# Substitutions in a minibinder against a DUF6916 protein

The target is a DUF6916 domain-containing protein from Pseudomonadota.

Target sequence: MSLTLTQARAALDSGFVLDLTPPLTLWLREVNPVTGPGEAFSMIFHAPAEPALSQQTYRLRHETLGEQWLFLVPLSEGGEGAVYEALFNN

Starting minibinder: MNEEEFEKFKEKLFERVIEYFNLESEDDLTDEELEVLTSLGEDRFKEPYEIFETEEEIIDQVLLYFYVYLKRNGSKLAR

Co-folded model of the target and the binder:
């Protein structure tokens, strides 16, 4: 269930599907290394403004990475749609 | 999960944050920062057990999310 930075970068601009009714696709738009507690990186997802996801862990499916459990934090960014961040330790 | 378990978790989380940022106490954080940290900790702590994480791993994740929050908001703590 762990992701590497290399795997995340390879998944840029691909869809991660949350199994709602109807399904919601989160599009991975950024992968940013993080220098802080441990080796880490952030994944920034873009999605439609609705449905708005709350701050919690979601099970997402990806065509090549399979099932990913990600704690998503909504970000207050300007513009259309919603933005979410998930963080990964390597 | 009950209030007692969350309070014990919160104590450990705050101890880890104080240690990592070399603070004297939680009073070195703003009210907004304390609210964000508490929210991150609470929301992450509530997760179902199908995730194979220990309390220490959860604390490490919360610390990481809090660090990134601080950095995004220009805090001197997250240089």
């Amino acid at each position: 269930m762990s992701l590497t930075l290399t795997q995340a970068r390879a998944a840029l601009d691909s869809g991660f599907v949350l199994d709602l009714t109807p399904p919601l696709t989160l599009w991975l738009r950024e992968v940013n290394p993080v220098t802080g507690p441990g080796e880490a990186f952030s994944m920034i997802f873009h999605a439609p403004a609705e449905p708005a996801l709350s701050q919690q862990t979601y099970r997402l499916r990806h065509e090549t990475l399979g099932e990913q459990w990600l704690f998503l934090v909504p970000l207050s960014e300007g513009g259309e749609g919603a933005v979410y961040e998930a963080l990964f330790n390597n | 999960m009950n209030e007692e378990e969350f309070e014990k978790f919160k104590e450990k989380l705050f101890e880890r944050v104080i240690e990592y940022f070399n603070l004297e106490s939680e009073d070195d954080l703003t009210d907004e920062e304390l609210e964000v940290l508490t929210s991150l900790g609470e929301d992450r702590f509530k997760e179902p057990y199908e995730i194979f994480e220990t309390e220490e791993e959860i604390i490490d994740q919360v610390l990481l999310y809090f660090y990134v929050y601080l950095k995004r908001n220009g805090s001197k703590l997250a240089r």

All structures and binding changes here come from a model's predictions, not from measurement.

## D43->A and R72->E

The first candidate, with D43->A and R72->E, ranks far lower than the template, the best design so far and at this point the starting one. Alanine still packs on target Q55 and F71 but loses the aspartate's hydrogen bond to Q55. In helix 3, a salt bridge from R72 to target E85 gives way to two neighboring negative charges. Either change could be costly.

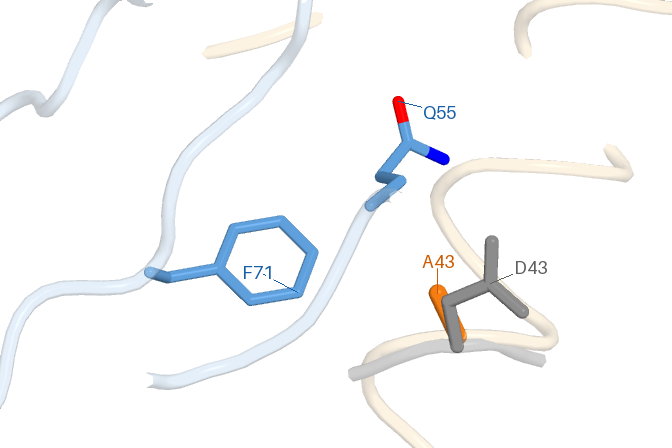
D43->A beside target Q55 and F71, with the old side chain gray, the new one orange and target residues blue. Dashes in these pictures mark polar contacts in a single prediction; some don't hold up in repeat predictions, and the text doesn't count them.

## D43->S

With D43->S alone, computed binding is essentially unchanged, and the template stays. Serine's hydroxyl preserves the hydrogen bond to target Q55, and the residue still lies against target F71. This helix 2 position apparently does not need a negative charge.

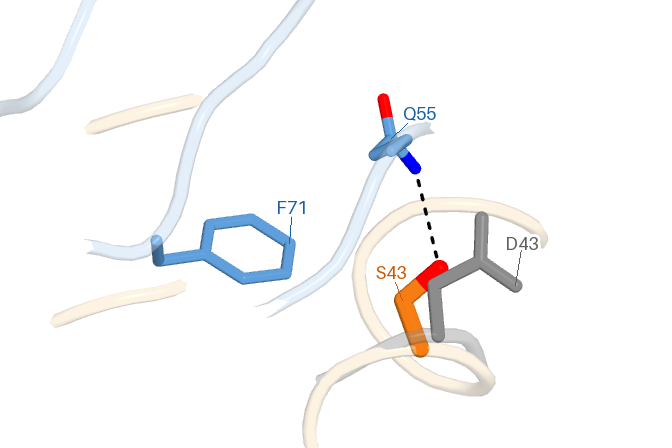
D43->S with target Q55 and F71.

## L40->I, L63->M and Y65->F

Combining L40->I, L63->M and Y65->F is predicted to weaken binding sharply. Phenylalanine keeps the tyrosine's packing on target F71, V73, A86 and L87, but without a hydroxyl it cannot hydrogen-bond to the backbone of F71 and L87. That loss is a plausible cause, though not an isolated one, since M63 only grazes target P37, where leucine packed. Binder position 40 remains marginal.

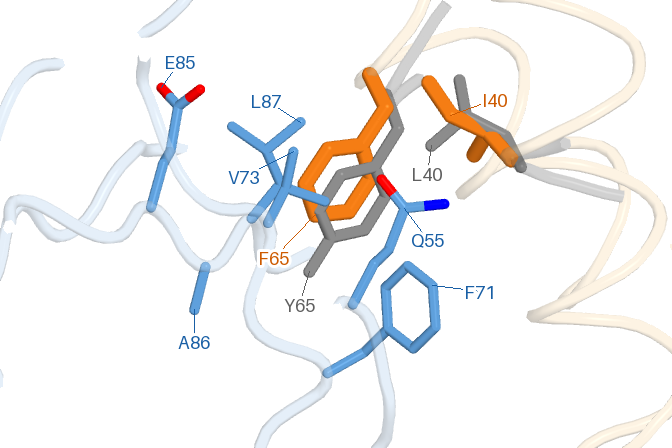
Y65->F and L40->I near target Q55, F71, V73, E85, A86 and L87.

## S39->D, E47->K and Y65->T

The candidate carrying S39->D, E47->K and Y65->T scores far below the template. D39 keeps the hydrogen bond to target Q55, but K47 forfeits the glutamate's bonds to the side chain and backbone of target T57. Threonine, much shorter than tyrosine, retains only the packing on target L87. The binder shifts, and new hydrogen bonds from its D43 and Y49 to T57 evidently do not compensate.

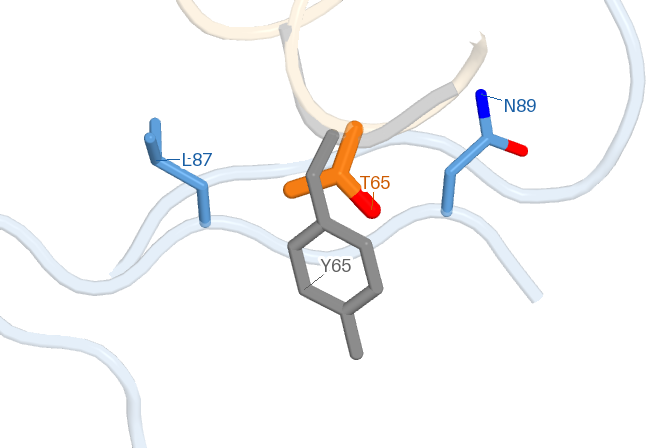
Y65->T near target L87 and N89, with the old binder laid onto the new pose.

## Y20->W and Y67->L

Together, Y20->W and Y67->L are expected to reduce affinity. In helix 1, tryptophan extends the contact with target P37 to G36. In helix 3, however, leucine gives up the tyrosine's hydrogen bond to the target T35 backbone and merely brushes T35, G36 and P37. A flat ring probably covers this glycine-proline stretch better than a branched chain does.

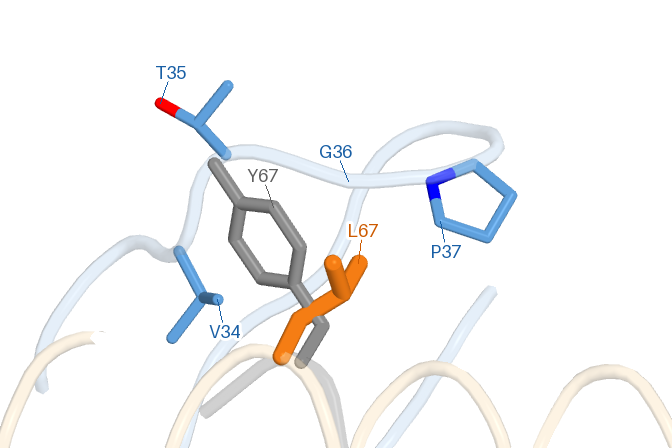
Y67->L beside target V34, T35, G36 and P37.

## Y65->K

Computed binding goes down steeply with Y65->K, and the model can no longer place the binder reliably. Lysine offers a flexible, charged chain where tyrosine supplied a ring for hydrophobic packing and a hydroxyl for the backbone of target F71 and L87. As a lone substitution, it points directly to Y65 as an anchor.

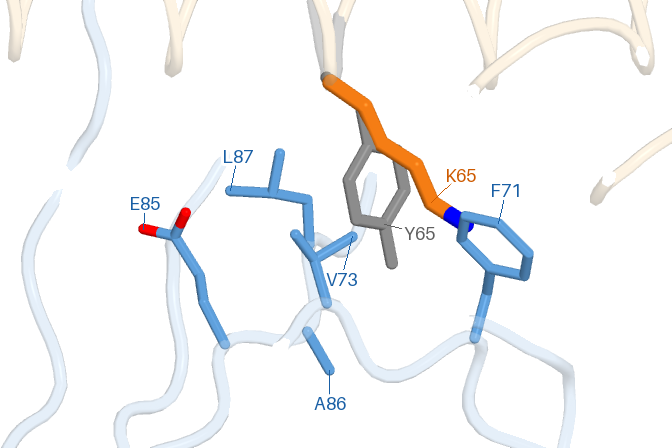
Y65->K near target F71, V73, E85, A86 and L87, with the variant laid onto the earlier design's pose.

## E50->K

The E50->K candidate ranks about level with the template and is not carried forward. This loop glutamate only skims target W69, and lysine finds no lasting partner. Reversing a charge seems to matter little this far out on the rim.

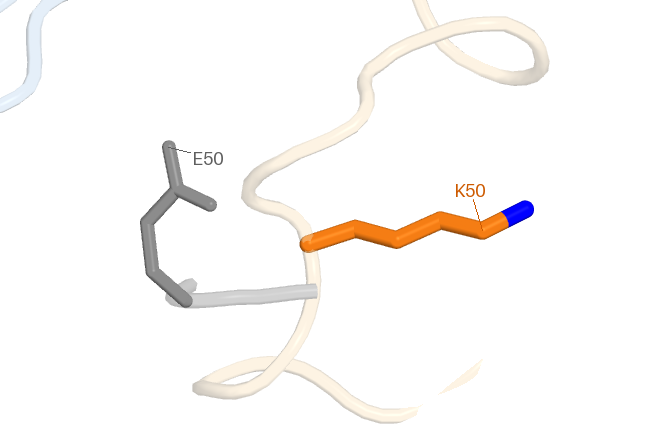
E50->K, with the old binder laid onto the new pose and no target residue close enough to draw.

## L63->I and V68->P

Pairing L63->I with V68->P is expected to reduce affinity greatly, and the binding position becomes uncertain. In the template, L63 rests on target P37, and V68 on target V34 and L87. Proline lacks the backbone NH that a helix needs, so it may distort helix 3, which also carries Y65. The isoleucine's share is unknown.

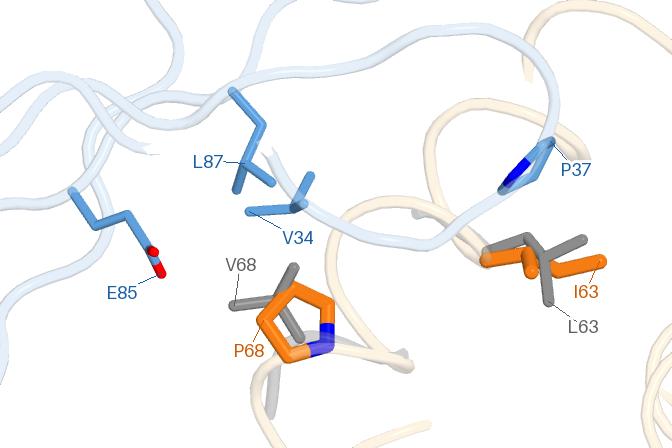
V68->P and L63->I near target V34, P37, E85 and L87.

## L40->A, E50->D and Y67->K

With L40->A, E50->D and Y67->K, the candidate ranks much lower and has no dependable binding mode. Binder L40 and E50 have only glancing target contacts in the template. The likelier culprit is the loss of Y67's ring and hydrogen bond at target T35 to P37, although shrinking L40 could also loosen the binder's own packing.

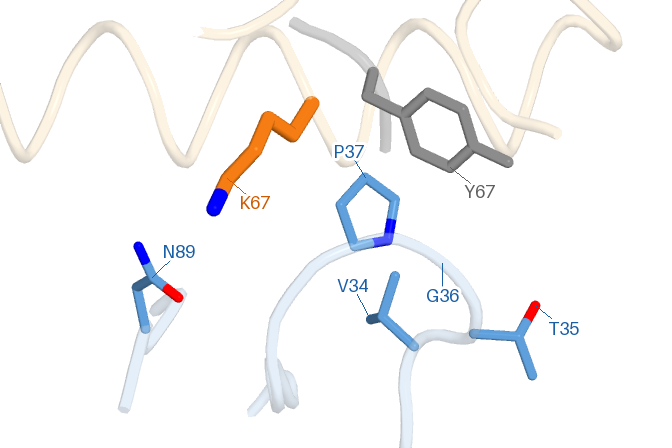
Y67->K beside target V34, T35, G36, P37 and N89.

## R72->F

On its own, R72->F is predicted to weaken binding substantially. Arginine lies along target L75 and pairs with target E85, whereas phenylalanine holds no stable contact with the target. Hydrophobic bulk appears to be a poor replacement for a long, positive side chain, which also fits the R72->E candidate.

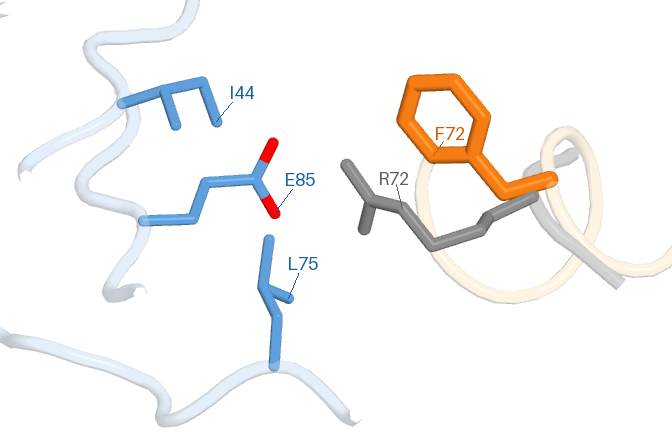
R72->F near target I44, L75 and E85.

## E47->I, E50->I and V68->W

Computed binding goes down heavily for E47->I, E50->I and V68->W, with no trustworthy placement of the binder. Isoleucine cannot reproduce E47's side-chain hydrogen bonds to target T57, and tryptophan may be too large for valine's place against target V34 and L87. Binder position 50, which tolerates lysine, is less suspect.

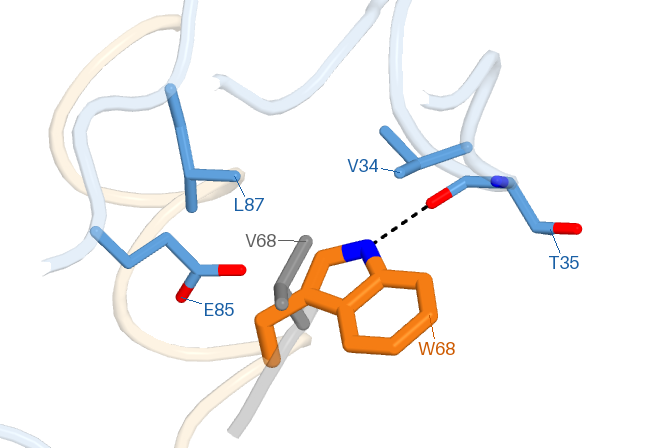
V68->W near target V34, T35, E85 and L87.

## L40->K, K71->R and R72->Q

The combination of L40->K, K71->R and R72->Q scores well below the template, and how it docks is unclear. Neutral glutamine cannot form the salt bridge to target E85, and lysine at 40 brings a charge near target F71 and V73. Binder K71, at the fringe by target T35, changes conservatively. The three effects cannot be separated.

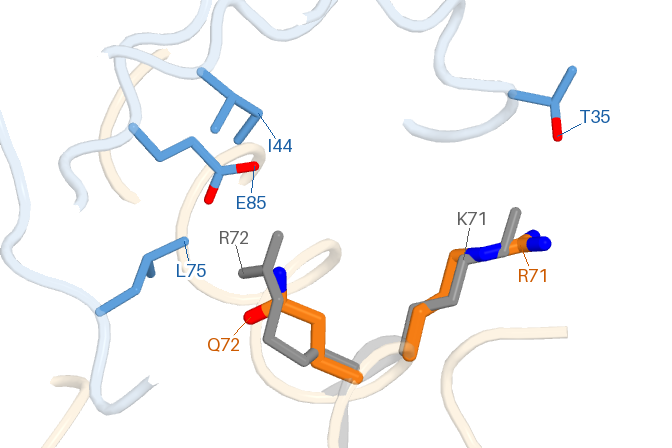
R72->Q and K71->R near target T35, I44, L75 and E85, with the variant laid onto the earlier design's pose.

## E47->S and I51->V

E47->S with I51->V is expected to enhance affinity, and this candidate becomes the template. Serine keeps the glutamate's hydrogen bonds to the side chain and backbone of target T57, while neither residue at binder position 51 makes sustained contact. A short, neutral side chain may form those bonds at a lower cost in flexibility and desolvation, but the contacts do not reveal which substitution helps.

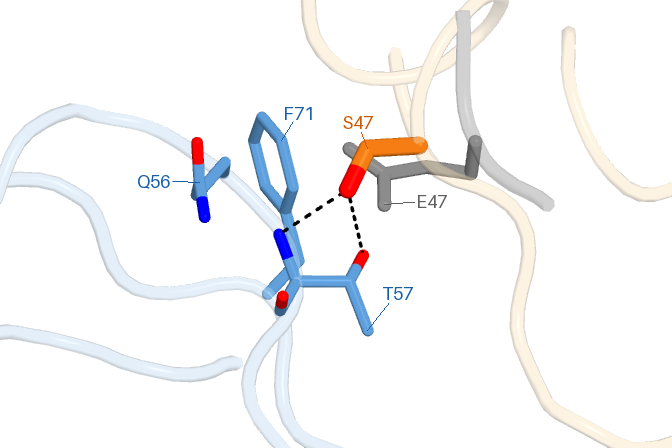
E47->S beside target Q56, T57 and F71.

## D43->A, E50->D and L64->I

Against the new template, D43->A, E50->D and L64->I together rank far lower. Isoleucine preserves the packing on target P37, A40 and L87. In this template, binder E50 and Y49 touch target W69, and both contacts disappear, though so does E50's proximity to the like-charged target E67. Alanine again removes a hydrogen bond to target Q55, and a new one from the binder's S39 backbone does not appear to make up for the losses.

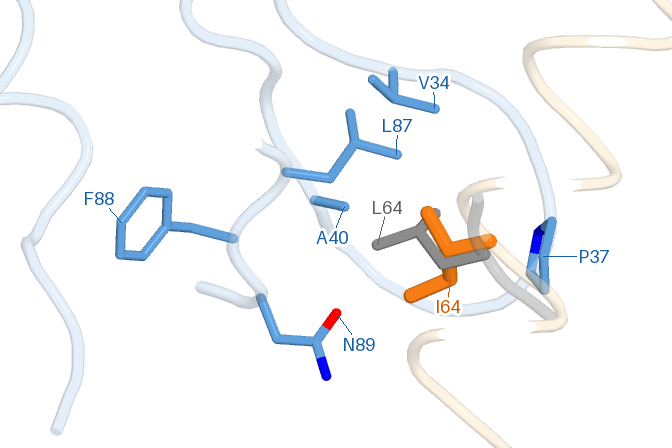
L64->I near target V34, P37, A40, L87, F88 and N89.

## D43->F

The single substitution D43->F is predicted to weaken binding markedly. The ring packs on target Q55 and F71 but cannot hydrogen-bond to Q55, and binder S47 loses its bond to the target T57 backbone. Taken with the serine and alanine candidates, this suggests that position 43 needs a small hydrogen-bonding side chain.

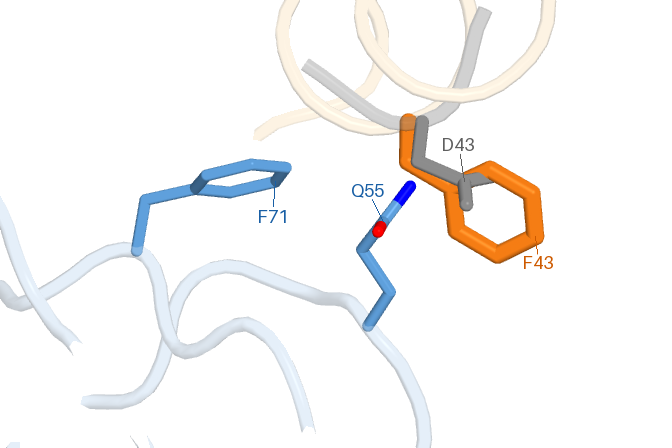
D43->F with target Q55 and F71.

## Y49->H, L63->A and V68->I

Computed binding goes down with Y49->H, L63->A and V68->I. Isoleucine keeps valine's contacts with target V34 and L87, but histidine loses the tyrosine's packing on target T57 and W69. Alanine falls short of target P37, and binder L64 and Y67 lose that proline too. Thinner coverage at both sites probably accounts for the decline.

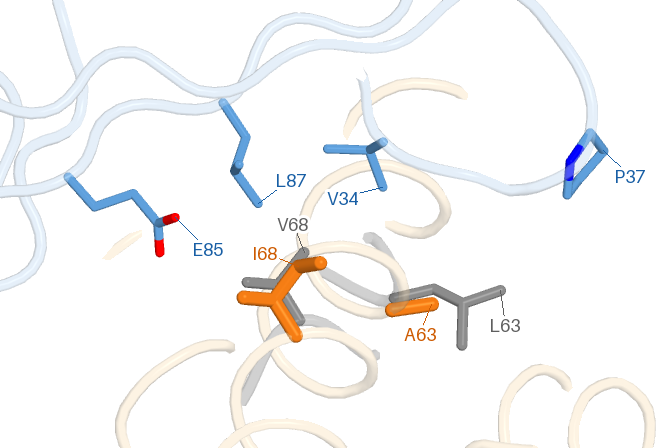
V68->I and L63->A near target V34, P37, E85 and L87.

## R44->L

The R44->L candidate scores above the template and takes its place. Both side chains pack on target F71, but leucine does so without bringing a charge next to the ring, a likely advantage. Binder L40 now joins in on F71, and P48 settles on target T57 and W69. The gain comes despite lost contacts from binder S47 to the target T57 backbone, Y49 to target W69, and L64 to target P37.

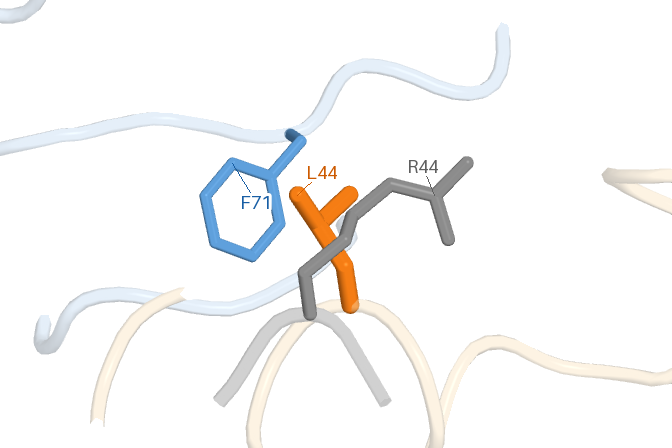
R44->L against target F71.

## E5->A, Y20->F and R79->Q

E5->A, Y20->F and R79->Q are jointly predicted to strengthen binding, and all three are kept. Phenylalanine packs on target P37 as tyrosine did, so the hydroxyl seems dispensable here. Binder positions 5 and 79 have no persistent target contact before or after. Binder K71 gains packing on target T35, while Q61 loses hydrogen bonds to target L87 and N89, and L64 leaves target A40. These contacts offer no clear explanation for the improvement.

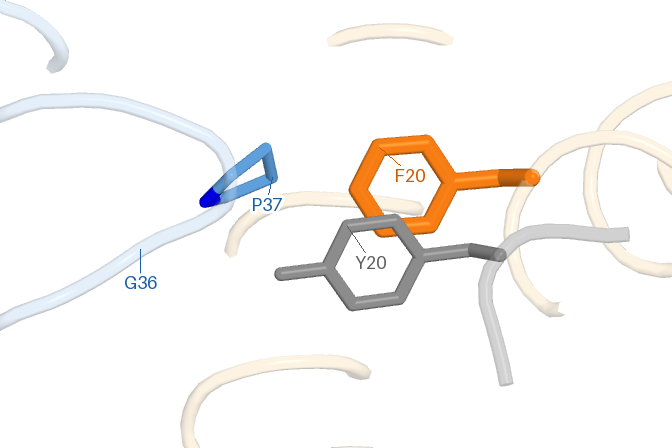
Y20->F beside target G36 and P37.

## The resulting design

The best design overall carries E5->A, Y20->F, R44->L, E47->S, I51->V and R79->Q. It ranks far higher than the starting minibinder, and its interface is predicted with confidence.

Final sequence: MNEEAFEKFKEKLFERVIEFFNLESEDDLTDEELEVLTSLGEDLFKSPYEVFETEEEIIDQVLLYFYVYLKRNGSKLAQ

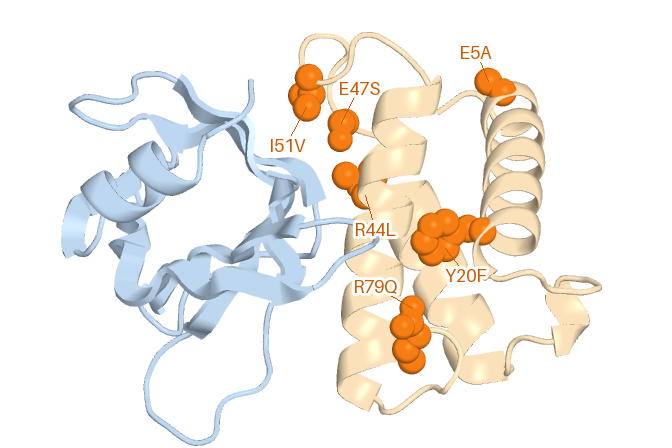
The whole final complex, with the target pale blue, the binder pale orange and side chains that differ from the start as orange spheres.

## What this target wants from a binder

The predictions favor an interface anchored by helix 3. Binder Y65 lays a ring on target F71, V73, A86 and L87 and hydrogen-bonds to the target backbone, while R72 supplies a positive partner for target E85. Every candidate that replaces either ranks far lower. Around them, medium-sized aliphatic residues at binder positions 63, 64 and 68 cover target P37, F88 and L87, and the rings of F20 and Y67 cover the target's T35 to P37 stretch.

On helix 2 and the following loop, the predictions favor small polar side chains facing polar partners: S39 and either aspartate or serine at 43 for target Q55, and S47 for target T57. Nonpolar side chains suit the neighboring aromatic surface, with binder L40 and L44 on target F71, and P48 and V51 on target T57 and W69.

The clearest things to avoid are lysine at binder position 65 and phenylalanine at 43 or 72. Proline or tryptophan at 68, a nonaromatic residue at 67 and a negative charge facing target E85 also look unfavorable, though these appear only alongside other substitutions.